A helical surface that mixes exposed hydrocarbon with charged side chains poses a double problem: a binder must cover the nonpolar parts closely without leaving buried polar groups unpaired. Here that surface belongs to a PUM-HD domain-containing protein from flowering plants (Mesangiospermae), and the binder is a helical minibinder of 68 residues. All structures and all effects on binding come from computer modelling, not from experiment.

Target sequence: MSEITFYSLVVEKCLNLAKEEDRIKIIKELMNSPQFLQILQDAYGNYVIQSALKLCKGALNAALVEAIKPHVPVLWSHPYGKKVILSSSNLKK

Starting binder: MSELERKVKELKEIIDELVEKNPSFSEDVKAVVDESIEELMESDFSEEKKIRVIKGLIKIAKIMLKAQ

Predicted complex (target, then binder):
Amino acid sequence: MSEITFYSLVVEKCLNLAKEEDRIKIIKELMNSPQFLQILQDAYGNYVIQSALKLCKGALNAALVEAIKPHVPVLWSHPYGKKVILSSSNLKK
Amino acid sequence: MSELERKVKELKEIIDELVEKNPSFSEDVKAVVDESIEELMESDFSEEKKIRVIKGLIKIAKIMLKAQ
Repeated sequence: MSEITFYSLVVEKCLNLAKEEDRIKIIKELMNSPQFLQILQDAYGNYVIQSALKLCKGALNAALVEAIKPHVPVLWSHPYGKKVILSSSNLKK
Repeated sequence: MSELERKVKELKEIIDELVEKNPSFSEDVKAVVDESIEELMESDFSEEKKIRVIKGLIKIAKIMLKAQ
């Protein structure tokens, strides 16, 4: 298990326990993390981001989509990164 | 005290403050974080990797502690 997988597991547990306002802020921190691309390509982190895409509405969803888009070319070639792209119609565009 | 030990202490202090301010919600978060620290410290990860994980968790904990 990688340290990114470990981190992603702990973050997901925190997201499940957090109030909605705190959940939004945690997702914003993930988007701005230097480890964001590694999380997107992680065996567990990709699932955490897919869950975030489903939970986010409006401007936050758009911000998360915009944060992922620059990485789409790299993500298509990665088995876990590809799952993130396929999970959202806005990322296929 | 090593950088890892300092960062673990910092995280525990933030989580303790979170529990003090928001006890009914934060006890589950404290349990998750305490278990995660123990698991991390017993792992085969390098000290550098352990520090990276703890630093990330400190950022998350600070978010939960206050609305910024």

At the outset, the binder's second and third helices and the loop between them lie across the target. Binder Phe45 covers target Met1, Ser2, Glu3 and Phe6, and binder Arg52 forms a salt bridge with target Glu3. Further along, the second helix meets target Leu17 and Ala18, while the third reaches target Lys25, Ile26 and Glu29. Every replacement is made in the binder, on the best design so far.

## Round 1: positions 44 and 56

With Asp44→Gly and Gly56→Met, predicted affinity increases sharply. Loop position 44 has no persistent target contact before or after. In the third helix, Gly56 only grazes target Tyr7, whereas methionine lies against target Tyr7 and Tyr44, as suits a flexible, sulfur-containing chain beside aromatic rings. The binder also resettles, with its Asn22, Ser24 and Phe25 backbone now hydrogen bonding to target Asp22. This round alone cannot divide the credit, and both replacements are carried forward.

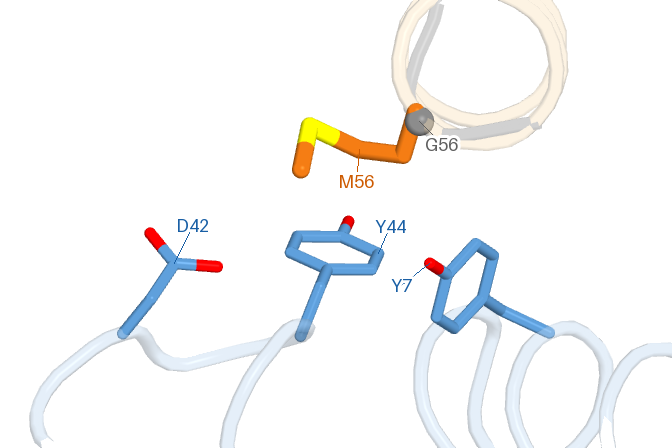
Gly56→Met near target Tyr7, Asp42 and Tyr44, with the old binder laid onto the new pose, the old side chain gray, the new one orange and target residues blue. These views use one predicted model apiece and draw its polar contacts as dashes; the text counts only contacts that most of the models share.

## Round 2: position 56

Met56→Gly makes the binder much less likely to bind, by the model. Glycine gives up target Tyr44 and only brushes target Tyr7, and the binder moves, losing its hydrogen bonds to target Asp22. Because Gly44 is still present, this reversal isolates Met56 as a major contributor, probably through filling the space beside the tyrosines. Methionine is retained.

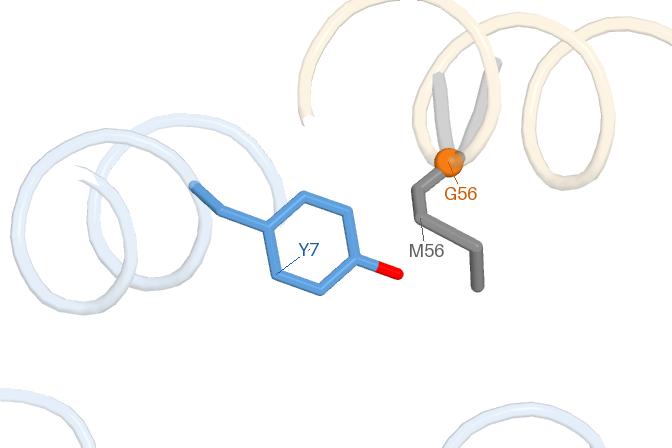
Met56→Gly beside target Tyr7, with the old binder overlaid on the new pose.

## Round 3: positions 53 and 68

Val53→Phe together with Gln68→Glu decreases predicted affinity greatly. In the third helix, Val53 touches target Glu3 and Phe6, while the larger ring meets target Phe6 and Tyr7. At the binder's C-terminus, glutamate loses the faint contact of Gln68 with target Lys25. The binder is displaced and its hydrogen bonds to target Asp22 disappear. Crowding at position 53 is a plausible cause, though the two effects are not separated, and neither replacement is kept.

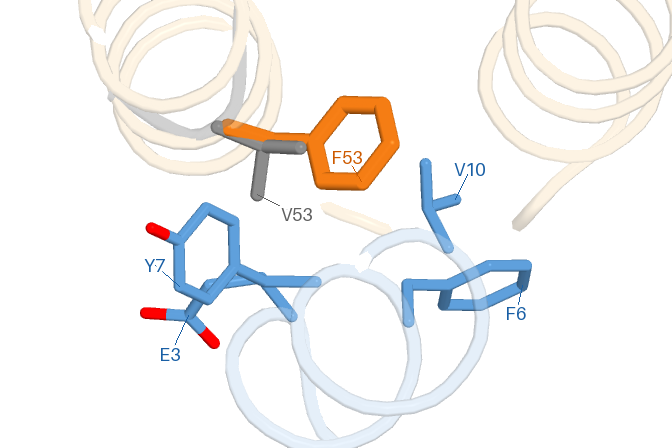
Val53→Phe among target Glu3, Phe6, Tyr7 and Val10, with the old binder overlaid on the new pose.

## Round 4: position 22

After Asn22→Leu, the model rates binding as far less likely. The amide of this loop asparagine donates a hydrogen bond to target Asp22, which leucine cannot do, and leucine finds no lasting contact in exchange. The neighbouring bonds from binder Ser24 and the Phe25 backbone also vanish, suggesting that the asparagine helps organize this polar cluster. Asn22 stays.

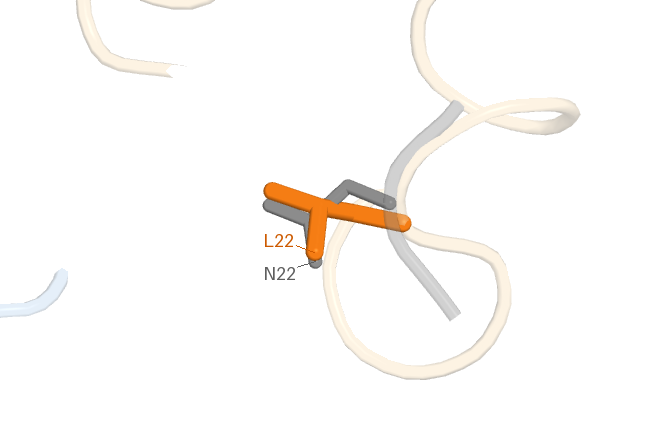
Asn22→Leu, with the old binder overlaid on the new pose and no target residue near enough to draw.

## Round 5: position 49

Lys49→Tyr brings a large decrease in predicted affinity. Lysine, in the third helix, rests against target Glu3, but with tyrosine the model cannot place the binder reliably, so no new contacts can be assigned. A bulky, rigid ring may fit poorly where a flexible chain lay beside the glutamate. The replacement is dropped.

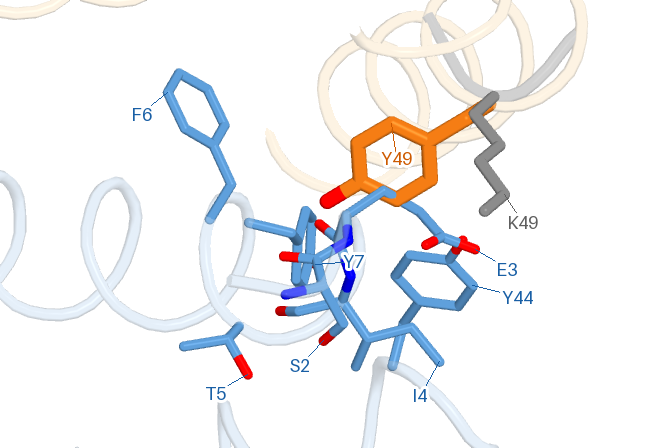
Lys49→Tyr, with the variant laid onto the earlier design's pose, near target residues including Glu3, Phe6, Tyr7 and Tyr44.

## Round 6: position 56

With Met56→Leu, the design is far less likely to bind, by the model. Leucine still touches target Tyr7 but exchanges target Tyr44 for Gln35, and the repositioned binder loses its hydrogen bonds to target Asp22. Taken with the glycine result, this suggests that the site needs the reach of methionine's unbranched chain to span both tyrosines, and that hydrophobicity alone is insufficient. Met56 remains.

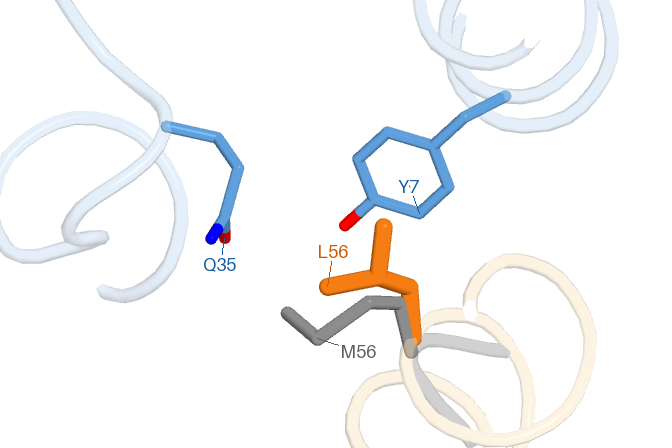
Met56→Leu beside target Tyr7 and Gln35, with the old binder overlaid on the new pose.

## Round 7: positions 45 and 57

Predicted affinity decreases steeply with Phe45→Leu and Leu57→Ile. Of the patch that Phe45 covers, leucine retains only target Phe6, releasing Met1, Ser2 and Glu3. In the third helix, Ile57 keeps the contacts of Leu57 with target Tyr7 and Val10. Elsewhere, binder Asn22 loses its hydrogen bond. The reduced coverage at position 45 is the more visible change, but it is not isolated here, and both replacements are discarded.

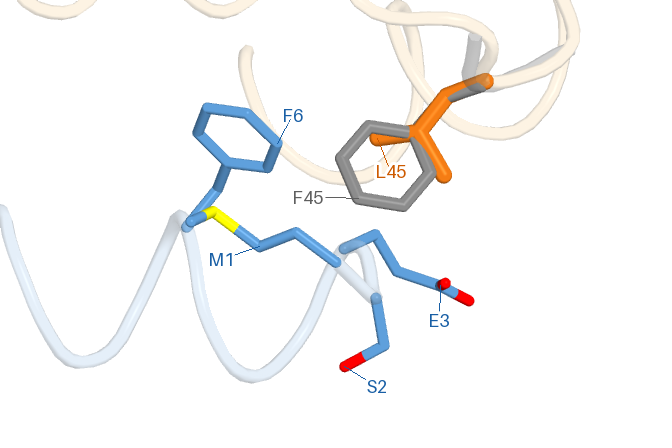
Phe45→Leu near target Met1, Ser2, Glu3 and Phe6, with the old binder overlaid on the new pose.

## Round 8: position 60

Ile60→Gln leaves the binder much less likely to bind, by the model. In the best design so far, this third-helix isoleucine makes only glancing contact with target Tyr7, Leu30 and Val48. The glutamine variant has no dependable modelled arrangement on the target. These largely nonpolar surroundings probably offer an amide too little to repay its loss of water. Glutamine is not adopted.

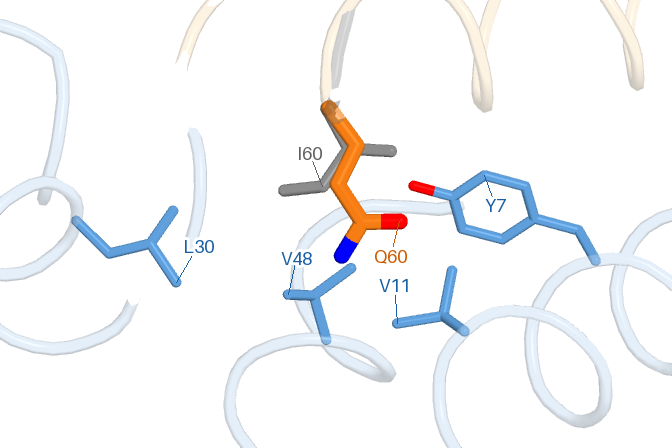
Ile60→Gln, with the variant laid onto the earlier design's pose, near target Tyr7, Val11, Leu30 and Val48.

## Round 9: positions 25 and 39

When Phe25→Tyr is paired with Glu39→Leu, both in the second helix, predicted affinity decreases. Phe25 bonds to target Asp22 through its backbone. Tyrosine touches target Ala18, Lys19 and Asp22, and hydrogen bonds to Asp22 and the Lys19 backbone. Position 39 meets target Phe6 in either form. However, the binder moves, and its Asn22 and Ser24 lose their bonds to target Asp22, so the new hydrogen bonds may merely displace existing ones. Neither replacement can be blamed alone, and neither is retained.

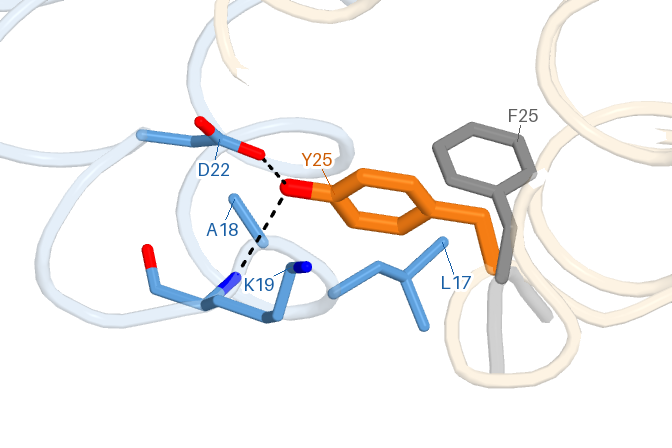
Phe25→Tyr near target Leu17, Ala18, Lys19 and Asp22, with the old binder overlaid on the new pose.

## Round 10: positions 45 and 57

Phe45→Val with Leu57→Asn makes binding far less likely, by the model. Valine keeps no stable hold on the patch from target Met1 to Phe6. Asparagine retains target Val10 but loses Tyr7, and brings a polar group to a nonpolar surface. The binder settles differently, and its Lys49 leaves target Glu3. Either replacement could account for the decline, and both are set aside.

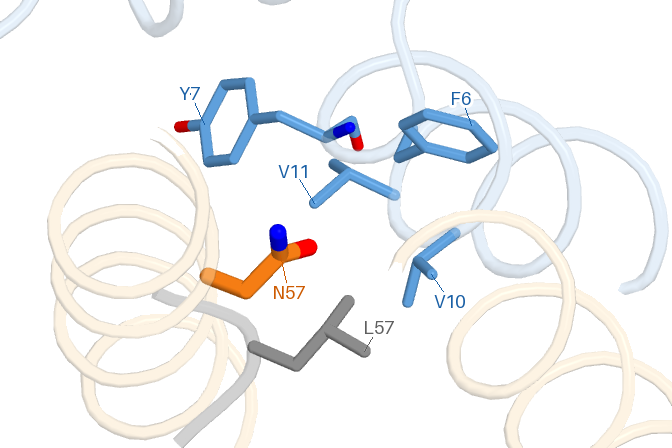
Leu57→Asn among target Phe6, Tyr7, Val10 and Val11.

## Round 11: position 45

On its own, Phe45→Ile decreases predicted affinity by a wide margin. Isoleucine touches only target Glu3, abandoning Met1, Ser2 and Phe6. This isolates position 45 and agrees with the leucine and valine variants: a broad aromatic ring appears to cover the target's N-terminal patch in a way that smaller, branched chains cannot. Phe45 is preserved.

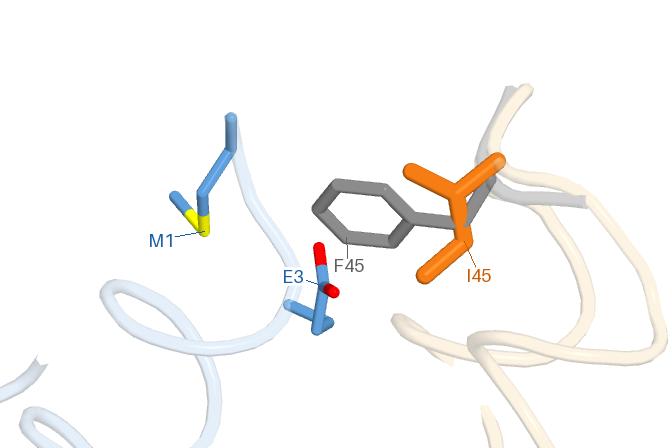
Phe45→Ile beside target Met1 and Glu3, with the old binder overlaid on the new pose.

## Round 12: position 49

The Lys49→His variant is much less likely to bind, by the model. Histidine still touches target Glu3, yet the binder slides and loses its hydrogen bonds to target Asp22, far from the replacement. The local contact does not explain the loss, although this result and that for tyrosine both suggest that a ring is unwelcome here. Lysine is kept.

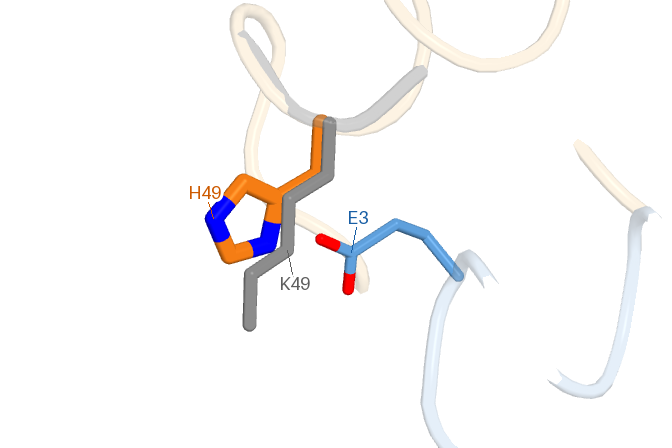
Lys49→His beside target Glu3, with the old binder overlaid on the new pose.

## Round 13: position 60

With Ile60→Phe, predicted affinity increases. Where isoleucine only skims the target, phenylalanine nestles against target Val11, Cys14, Leu15 and Val48. The ring seems to fill a hydrophobic pocket that isoleucine underfills and glutamine suits poorly. Binder Ser24 and the Phe25 backbone lose their bonds to target Asp22, so those bonds are not indispensable, while the bond from binder Asn22 persists. Phe60 joins Gly44 and Met56 in the best design so far.

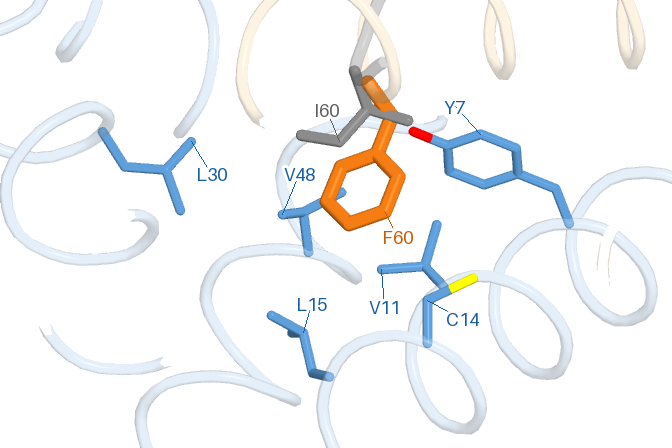
Ile60→Phe among target Tyr7, Val11, Cys14, Leu15, Leu30 and Val48.

## Round 14: position 59

Lys59→Arg produces a large decrease in predicted affinity. This third-helix lysine has no sustained target contact, whereas arginine hydrogen bonds to the backbone of target Asn32 and touches Pro34. Meanwhile, binder Asn22 loses its hydrogen bond, and binder Phe25 leaves target Ala18 and Ile26. The new peripheral contacts apparently fail to make up for those losses, and Lys59 is retained.

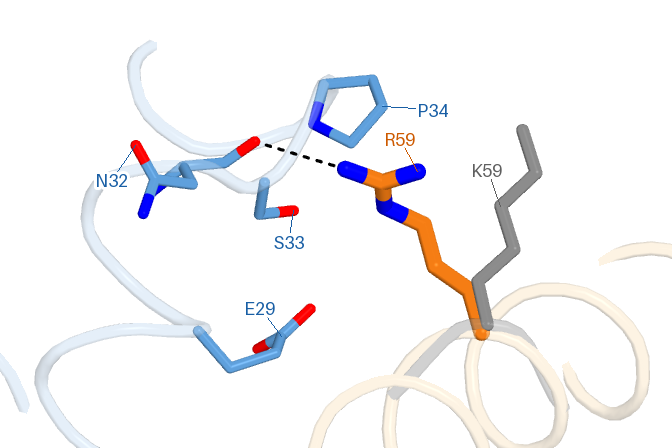
Lys59→Arg near target Glu29, Asn32, Ser33 and Pro34, with the old binder overlaid on the new pose.

## Round 15: position 49

Lys49→Gln leaves predicted affinity essentially unchanged. Glutamine lies against target Glu3, as lysine does, and adds a hydrogen bond to it. A positive charge therefore seems unnecessary here. What lysine and glutamine share, and tyrosine and histidine lack, is a long, flexible chain ending in a polar group. With no clear gain, the design keeps lysine.

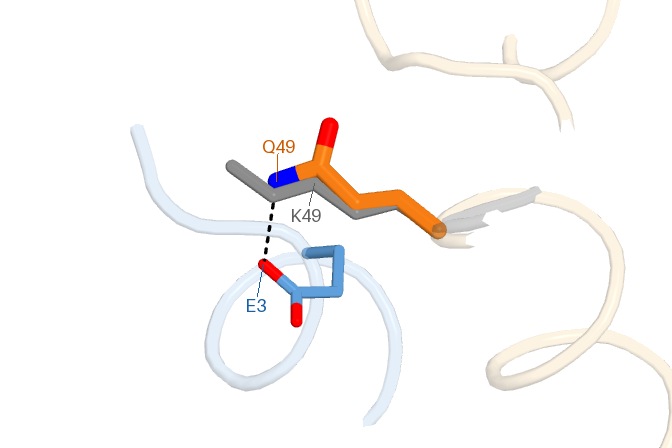
Lys49→Gln beside target Glu3.

## Round 16: position 63

With Ile63→Ala, the binder is less likely to bind, by the model. Isoleucine, late in the third helix, touches target Glu29 and Leu30, but alanine keeps only Glu29. Binder Phe60 also loses target Leu15, and binder Met56 loses target Tyr44. Ile63 may thus support the neighbouring hydrophobic contacts as well as making its own, and it stays in place.

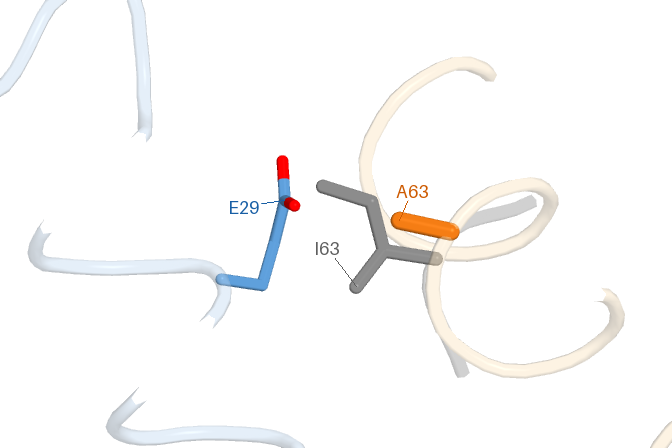
Ile63→Ala beside target Glu29, with the old binder overlaid on the new pose.

## Round 17: position 63

Predicted affinity decreases greatly with Ile63→Leu. Like alanine, leucine keeps target Glu29 but misses Leu30, and binder Phe60 again loses target Leu15. The hydrogen bond from binder Asn22 also goes, although binder Glu39 gains a salt bridge with target Lys13. Since leucine and isoleucine are the same size, the position of the branch probably matters. The contacts do not fully explain why leucine fares worse than alanine. Ile63 is kept.

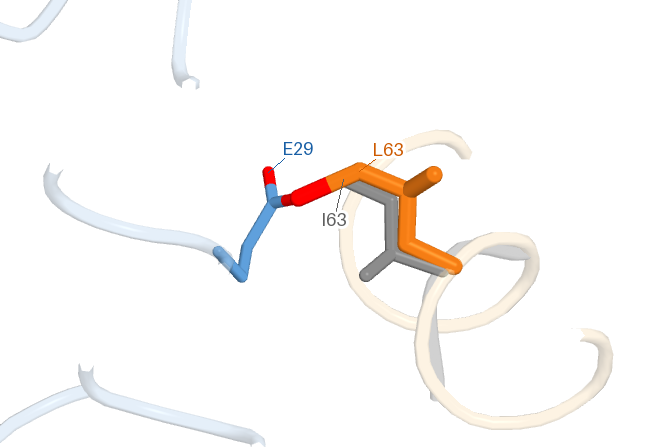
Ile63→Leu beside target Glu29, with the old binder overlaid on the new pose.

## What the target asks of a binder

The best design overall is that of round 13, carrying Asp44→Gly, Gly56→Met and Ile60→Phe. By the model, it is far more likely to bind than the starting design, and its interface is predicted with confidence.

Final binder: MSELERKVKELKEIIDELVEKNPSFSEDVKAVVDESIEELMESGFSEEKKIRVIKMLIKFAKIMLKAQ

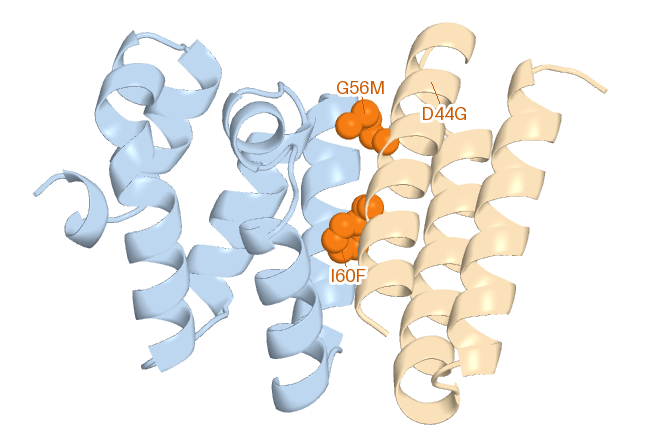
The whole final complex, with the target pale blue, the binder pale orange and side chains that differ from the start shown as orange spheres.

The predictions favor nonpolar side chains matched in shape to each part of the site. Binder Phe45 covers the target's N-terminal patch, Met56 spans target Tyr7 and Tyr44, Phe60 occupies the pocket of target Val11, Cys14, Leu15 and Val48, and Ile63 reaches target Leu30. Binder Val53 and Leu57 continue this surface, but are varied only in pairs with other positions, and Gly44 has no demonstrated benefit of its own.

At the polar edges, the predictions favor a hydrogen bond donor, asparagine, at binder position 22 opposite target Asp22. They accept either lysine or glutamine at position 49 beside target Glu3, which also forms a salt bridge with the untested binder Arg52.

They disfavor smaller aliphatic residues at position 45, rings at 49, glycine or leucine at 56, arginine at 59, a polar amide at 60, and alanine or leucine at 63. Even a conservative replacement, or one that adds a hydrogen bond, can lower predicted affinity, so each is best judged by what happens across the whole interface.